Q: What is the starting design, and how does it sit on its target?

A: It is an 88-residue minibinder against a bacterial transcriptional activator domain-containing protein from Rhizocola hellebori, possibly just one domain of it. All structures and binding outcomes here are computed, not measured.

Target: MDAEELGHALASNFHDDLLPELADEDWLCNEAEWFRQLRLHALESLSERLTHAGWFGAAVDVAMRAVRVDPFRESAHQTLIQAYLAEGNQLAAQRQYQSYRDILHREMGLQPTDRLTQLLAAA

Starting binder: SNEPLFEIETPEGLLDIYPFPPDPNVYIGIVLFPEPQKLTEEFKRKVRKVAEKAREVIEKYTGRKAVVRIFLLDVENIQFAILVITAR

A model of the two together, with the target as the first chain:
Amino acid sequence: MDAEELGHALASNFHDDLLPELADEDWLCNEAEWFRQLRLHALESLSERLTHAGWFGAAVDVAMRAVRVDPFRESAHQTLIQAYLAEGNQLAAQRQYQSYRDILHREMGLQPTDRLTQLLAAA
Amino acid sequence: SNEPLFEIETPEGLLDIYPFPPDPNVYIGIVLFPEPQKLTEEFKRKVRKVAEKAREVIEKYTGRKAVVRIFLLDVENIQFAILVITAR
Repeated sequence: MDAEELGHALASNFHDDLLPELADEDWLCNEAEWFRQLRLHALESLSERLTHAGWFGAAVDVAMRAVRVDPFRESAHQTLIQAYLAEGNQLAAQRQYQSYRDILHREMGLQPTDRLTQLLAAA
Repeated sequence: SNEPLFEIETPEGLLDIYPFPPDPNVYIGIVLFPEPQKLTEEFKRKVRKVAEKAREVIEKYTGRKAVVRIFLLDVENIQFAILVITAR
């Protein structure tokens, strides 16, 4: 019997990024990555929807959770930056870009795409 | 930009449905409630009605049976819910 209704809640604290029933080490391959991708996409979509609704504090919180799941995922940082910009917090948006740029360069030797720079410039 | 496939207003809340790129059989529903909710039997009925609407929309869209799972990120002052919709 699936938990199609409210019998199944994601961890309210957003800890560890995996659904508890699928965190078994023997199942870390495709299923863990599949649920990681599901969680990342859901958090990004939720943050974008909250931003459109004008719920900027919740949008930022949810986007920050996506960044914590995967600090190298540009779309998560883009979502967070968009939420900060929509809130009018240009300083936090700029700081978030710089943080991502620094960790990406330090850990991977890479640079963010022009999408983030264009997003900040349009603001 | 992440555009929803469907934007649906219901009496219980605003429902947006997105594709899930890693698996084309899966869709993500985002439900926004206009007022904060408590985890009550009335709330459960509301969410089930929205989930049923989401299931119907995806079944019509895909021509396939669908299953919906409901996830909450917070059980106090609930402002949104996530639906995971799988076409079978």

The binder lays its strands across the target's helices. Its Phe20, in a loop, rests against target Trp34, Gln37, Leu38 and His41. Binder Ile28, Ile30, Leu32 and Phe80 cover a largely nonpolar stretch from target Leu38 to Trp55, and binder Asp16 forms a salt bridge with target Arg49. This design is the first baseline, and every mutation is in the binder.

Q: What do Leu14→Ile, Ile30→Arg and Leu32→Ile do?

A: The variant is predicted to bind worse, and no reliable pose emerges. Leu14 only grazes target Arg49, but Ile30 lies against Leu46 and Arg49, and Leu32 against Arg49 and Trp55. Arginine at 30 may bring like charges together, though the three effects cannot be separated.

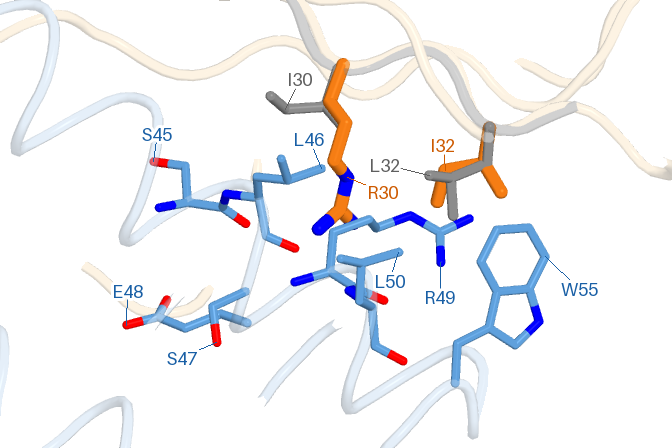
Ile30→Arg and Leu32→Ile overlaid on the baseline pose near target Leu46, Arg49 and Trp55, with old side chains gray, new ones orange and target residues blue. The close-ups each come from a single predicted structure, whose polar contacts are dashed; the text goes by what most predictions agree on, which may be fewer bonds.

Q: And Asp16→Lys with Ile30→Phe?

A: It comes out far behind in the prediction, without a dependable pose. Lysine replaces the acidic partner of target Arg49 with a positive charge, and phenylalanine may be too bulky beside target Leu46.

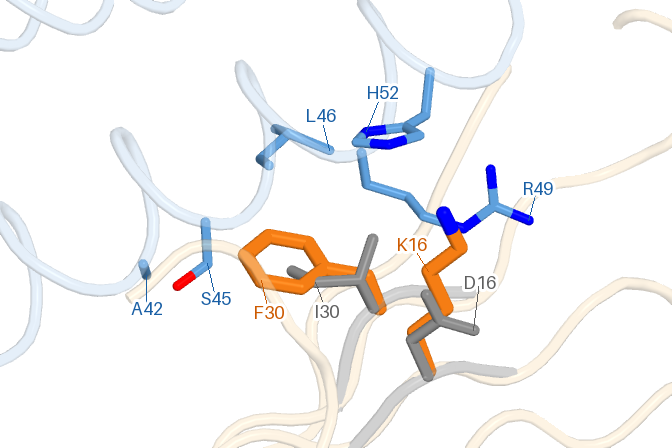
Asp16→Lys and Ile30→Phe overlaid on the baseline pose near target Leu46 and Arg49.

Q: How about Pro22→Arg with Leu39→Met, both in loops?

A: Predicted binding is worse, and the placement is uncertain. Pro22 rests on target His41, while Leu39 just brushes target Leu6. Losing proline's rigidity could loosen the loop that carries Phe20.

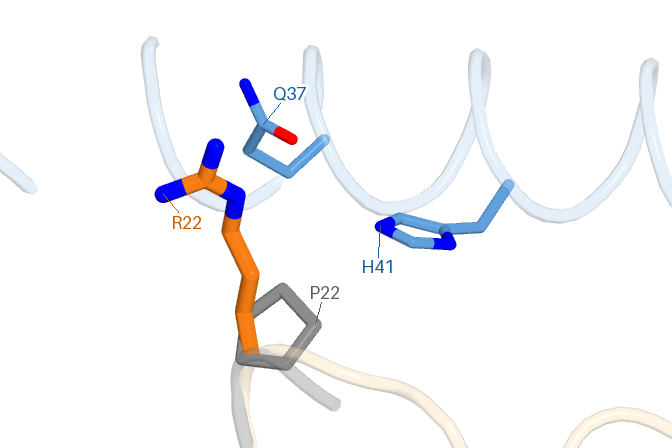
Pro22→Arg overlaid on the baseline pose near target Gln37 and His41.

Q: What comes of Phe71→Leu, Leu73→Phe and Glu76→Arg?

A: This variant comes out ahead in the prediction and becomes the baseline. The binder shifts, and position 71 trades target Leu19 for Ala11 and Phe14. Phe73 settles on target Phe14 and Leu46, where leucine made little contact. Arg76 lies along target Gly57 and Ala58 and forms a salt bridge with Asp61, where glutamate had no lasting partner. Binder Val75 also gains target Ala58 and Val62. Fuller packing and matched charges may both help.

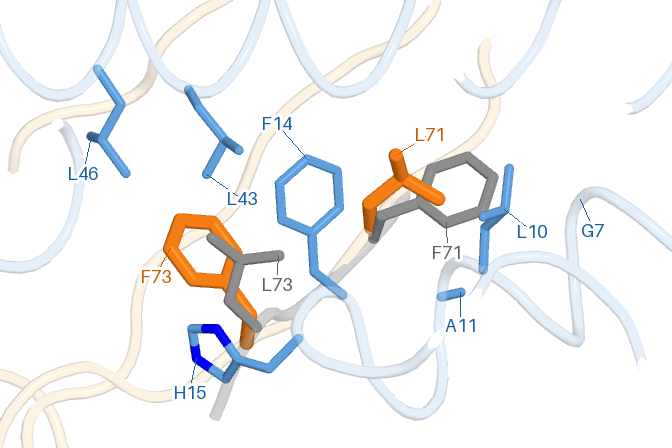
Phe71→Leu and Leu73→Phe near target Ala11, Phe14 and Leu46.

Q: What about Leu32→Lys alone?

A: It is predicted to bind far worse, with no trustworthy pose. In this baseline, Leu32 only skims target Arg49, Leu50 and Ala53. Even so, a positive charge probably sits badly between an arginine and nonpolar side chains.

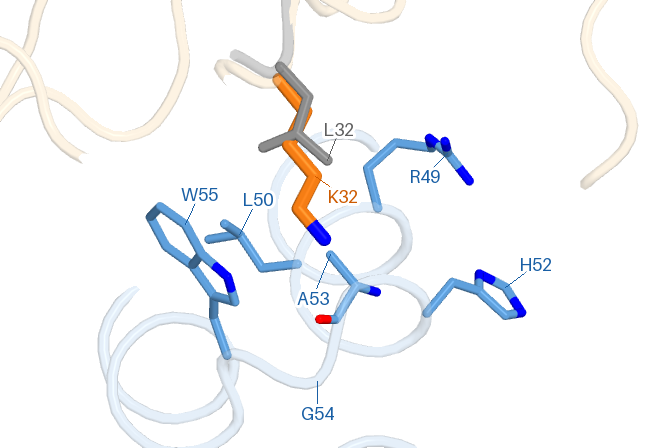
Leu32→Lys overlaid on the baseline pose near target Arg49, Leu50 and Ala53.

Q: And Leu71→Phe with Arg76→Glu?

A: The pair falls far behind in the prediction and has no settled pose. Phenylalanine changes the side chain facing target Ala11 and Phe14. Glutamate removes the salt bridge to target Asp61 and may repel it, but this variant alone cannot assign the blame.

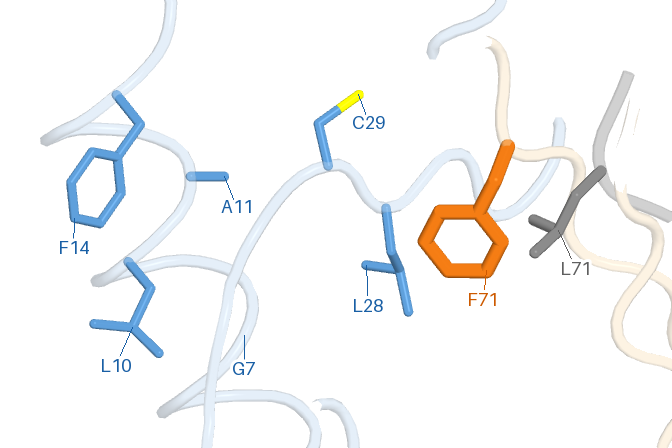
Leu71→Phe near target Leu10, Ala11 and Phe14.

Q: How do Leu72→Asn and Arg76→Leu fare?

A: They are predicted to bind worse. Position 72 loses its backbone hydrogen bond to target Ala11, and the uncharged Leu76 finds nothing to replace the bridge to target Asp61. The binder moves, taking Phe73 off target Phe14 and Leu46. New contacts with target Glu48 and Trp55 apparently do not compensate.

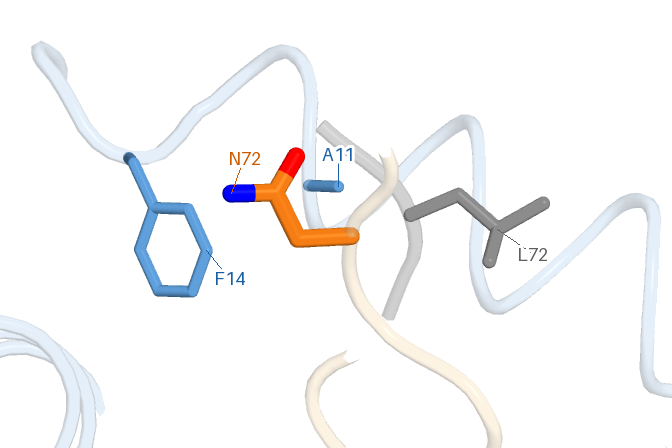
Leu72→Asn near target Ala11 and Phe14.

Q: What happens with Asp16→Gln, Phe20→His and Arg69→Gln?

A: The prediction puts this variant far behind. Neutral Gln16 loses the salt bridge to target Arg49, and the smaller, more polar His20 keeps only Trp34 from phenylalanine's site on the target. Position 69 had little contact to lose. As the pose shifts, binder Asn2 and Tyr18 leave target Ser45, and binder Pro21 leaves His41.

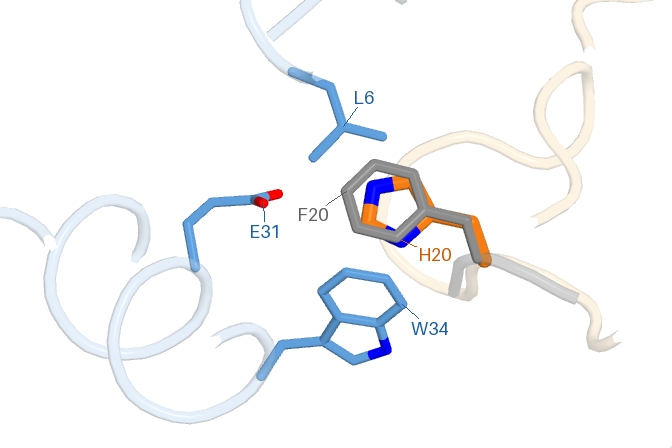
Phe20→His near target Trp34, with the old binder overlaid on the new pose.

Q: And Phe20→Tyr, Leu71→Asn and Val84→Thr?

A: Far worse binding is predicted, with no clear placement. Each adds a polar group at a packing site: position 20 by target Trp34 and Leu38, 71 by Ala11 and Phe14, and 84 by Leu38. Burying such groups without hydrogen-bond partners is usually costly.

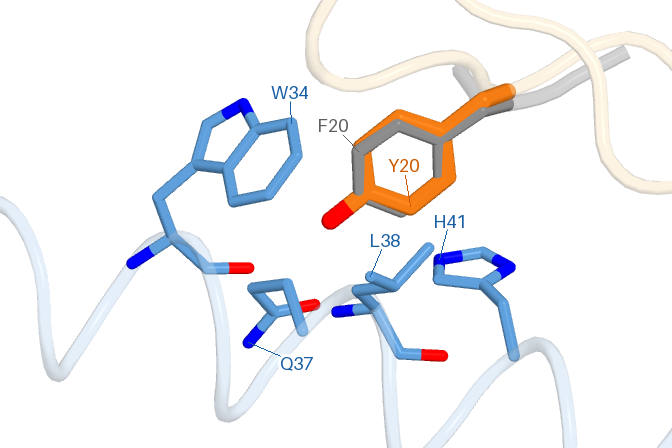
Phe20→Tyr overlaid on the baseline pose near target Trp34, Gln37, Leu38 and His41.

Q: What does Leu71→Phe do by itself?

A: It is predicted to bind better and is carried forward. Where leucine met target Ala11 and Phe14, the ring lies on Leu6, Gly7 and Leu10, plausibly using the flat surface that glycine leaves on the helix. This points to Arg76→Glu as the harmful half of the earlier pair.

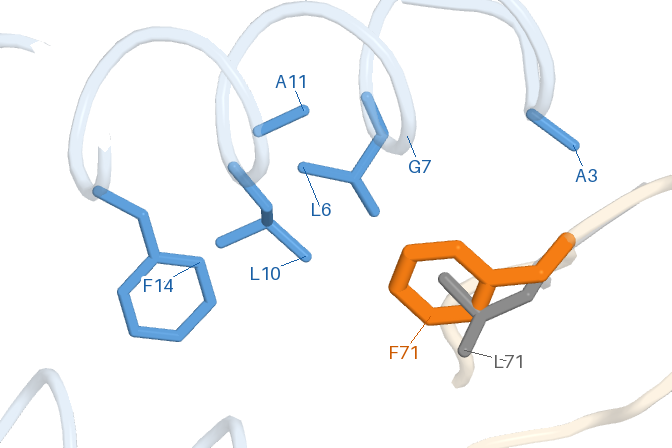
Leu71→Phe near target Leu6, Gly7 and Leu10.

Q: What about Val31→Thr with Leu72→Trp?

A: The variant comes out ahead in the prediction and is the new baseline. Neither old residue held a lasting contact; Thr31 makes none either, and Trp72 only brushes target Asp17. The pose shifts, and binder Val75 exchanges target Ala58 for Arg65. These contacts do not clearly explain the gain.

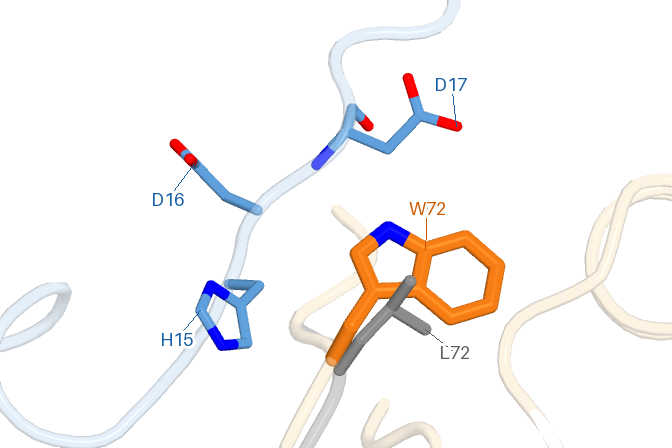
Leu72→Trp near target His15, Asp16 and Asp17, with the old binder overlaid on the new pose.

Q: And Leu32→Ile on its own?

A: It is predicted to bind far worse. Leucine now rests on target Arg49 and Trp55; isoleucine keeps Arg49 but trades Trp55 for Leu50. The binder shifts, its Pro36 leaving target Trp55 and its Val75 leaving Arg65. The two side chains weigh the same, so shape probably matters: isoleucine branches closer to the backbone.

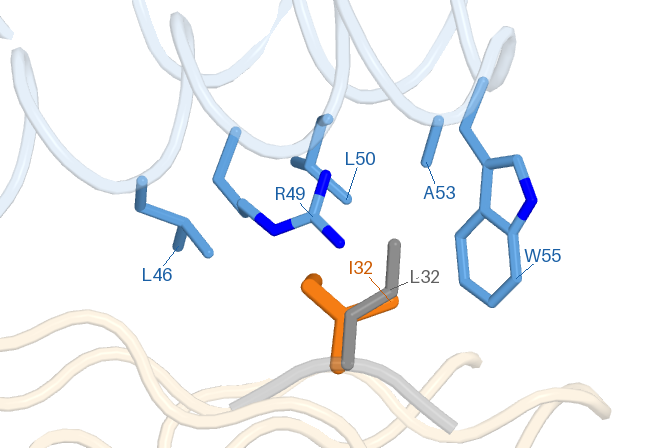
Leu32→Ile near target Arg49, Leu50 and Trp55.

Q: What follows from Phe20→Trp and Phe73→Ser?

A: They come out far behind in the prediction, leaving the pose unresolved. Tryptophan may overfill the site between target Trp34 and His41, while serine is too small to replace the ring against target Phe14, Leu46 and Arg65. Either could be responsible.

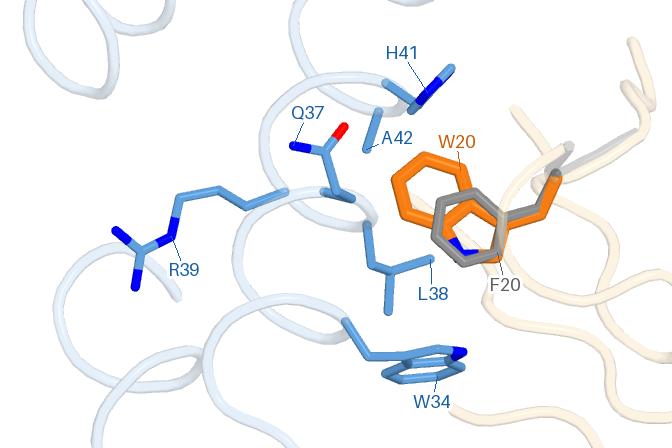
Phe20→Trp overlaid on the baseline pose near target Trp34, Leu38 and His41.

Q: How about Asn2→His, Phe20→Gln and Phe80→Tyr?

A: This variant is predicted to bind far worse. Position 2 stays marginal. Gln20 hydrogen-bonds to target His41 but gives up Trp34, Gln37 and Leu38. Tyr80 keeps target Leu46 and Leu50 and swaps Trp55 for Val62, and in the shifted pose binder Leu32 also loses Trp55. The new hydrogen bond seems a poor trade for that packing.

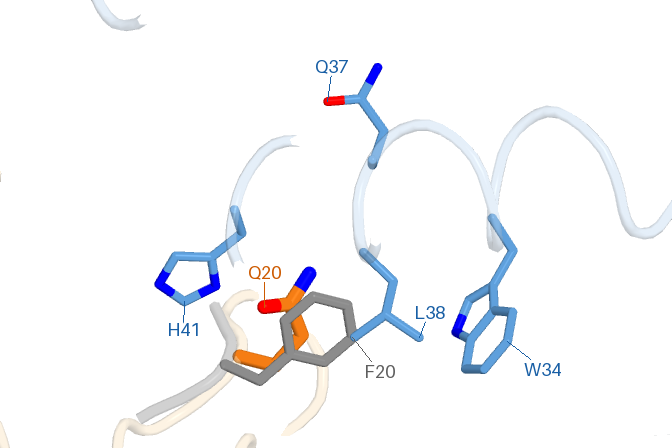
Phe20→Gln near target Trp34, Gln37, Leu38 and His41.

Q: And Arg69→Asn with Phe71→Trp?

A: Better binding is predicted, and both mutations join the baseline. Asn69 nestles against target Gly7 and Leu10, where arginine had no lasting contact. Phe71 has rested on target Phe14 since the pose last shifted; tryptophan keeps that contact and reaches Arg39, Ala42 and Leu43. The larger ring probably fills the space between helices more fully, though the credit cannot be divided.

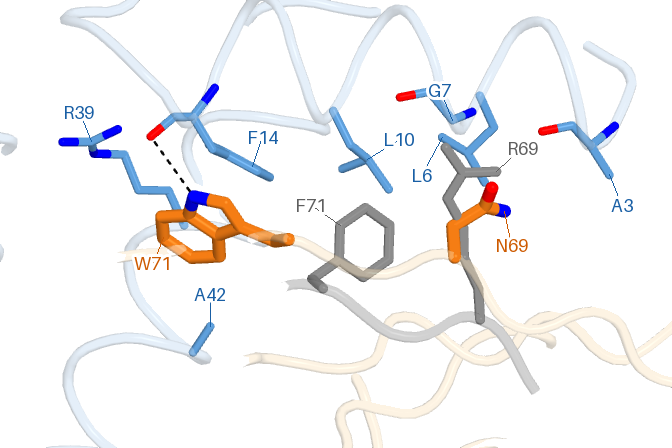
Arg69→Asn and Phe71→Trp near target Gly7, Leu10, Phe14, Arg39 and Ala42.

Q: What does Phe20→Met do?

A: It comes out behind in the prediction. Methionine keeps target Trp34, Leu38 and His41 but misses Gln37. Nearby, binder Pro22 also loses target Gln37, and binder Asp23 loses Trp34. The site appears to suit phenylalanine's particular size and flat shape, beyond its being nonpolar.

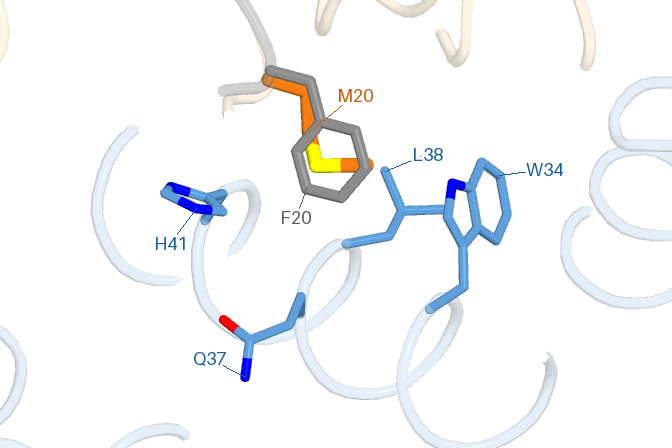
Phe20→Met near target Trp34, Gln37, Leu38 and His41.

Q: What about Asn2→Lys, Leu14→Tyr and Val84→Phe?

A: They are predicted to bind about as well as the baseline, which stays. Lys2 turns glancing contacts into hydrogen bonds with target Ser45 and Glu48, and Tyr14, like leucine, only grazes target Arg49. Phe84 adds target Phe14 and Ala42 to valine's Leu10 and Leu38. However, binder Pro22 loses target Gln37 and binder Val75 loses Arg65, so gains and losses may cancel.

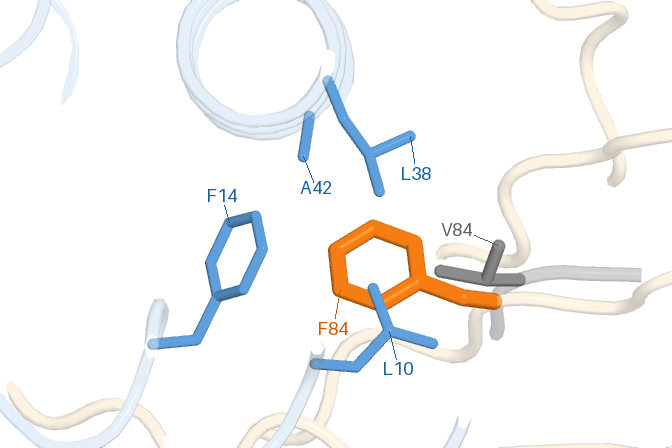
Val84→Phe near target Leu10, Phe14, Leu38 and Ala42.

Q: And Lys60→Glu, in the binder's helix?

A: The prediction places it behind. Neither side chain holds a contact with the target, yet binder Pro22 loses target Gln37, and binder Asp23 and Val26 lose Trp34. The contacts do not show why this charge reversal has that effect.

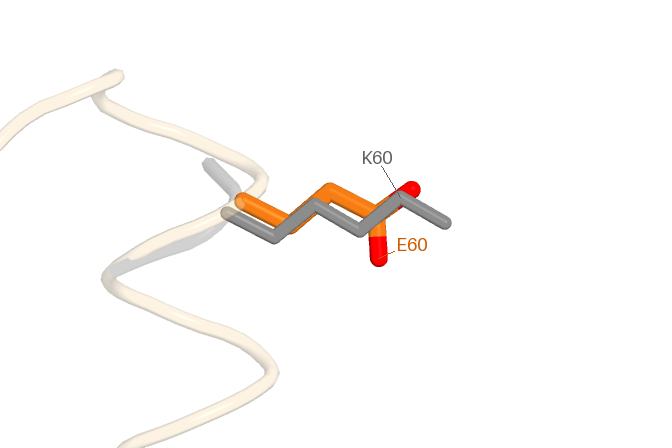
Lys60→Glu, with no target residue close enough to be drawn.

Q: Which design is best overall?

A: The one carrying Val31→Thr, Arg69→Asn, Phe71→Trp, Leu72→Trp, Leu73→Phe and Glu76→Arg. It is predicted to bind far better than the start, with a confidently modelled interface.

Final binder: SNEPLFEIETPEGLLDIYPFPPDPNVYIGITLFPEPQKLTEEFKRKVRKVAEKAREVIEKYTGRKAVVNIWWFDVRNIQFAILVITAR

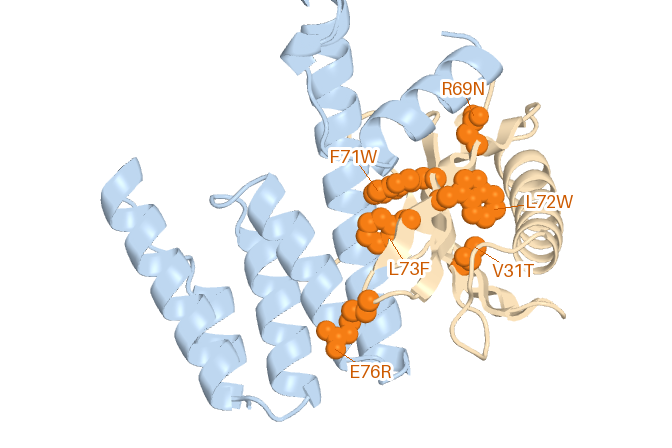
The final complex, with the target pale blue, the binder pale orange and side chains that differ from the start as orange spheres.

Q: What does this target want from a binder?

A: The predictions favor broad, well-fitted nonpolar packing with complementary charges. At binder position 20 they favor phenylalanine, against target Trp34, Gln37, Leu38 and His41. At 32 they favor leucine, beside target Arg49 and Trp55, supported by binder Ile28, Ile30 and Phe80. Aromatic rings suit 71 and 73, with tryptophan at 71 reaching target Phe14 and Leu43, and phenylalanine at 73 covering Leu43, Leu46 and Val62. An acid at binder 16 pairs with target Arg49, and arginine at 76 with target Asp61, though those charges were only changed alongside other mutations.

The predictions discourage positive charges facing target Arg49, an acid facing Asp61, and polar groups in the packed center. They also warn against seemingly mild swaps, such as isoleucine at binder 32 or methionine at 20, where shape appears to count as much as chemistry.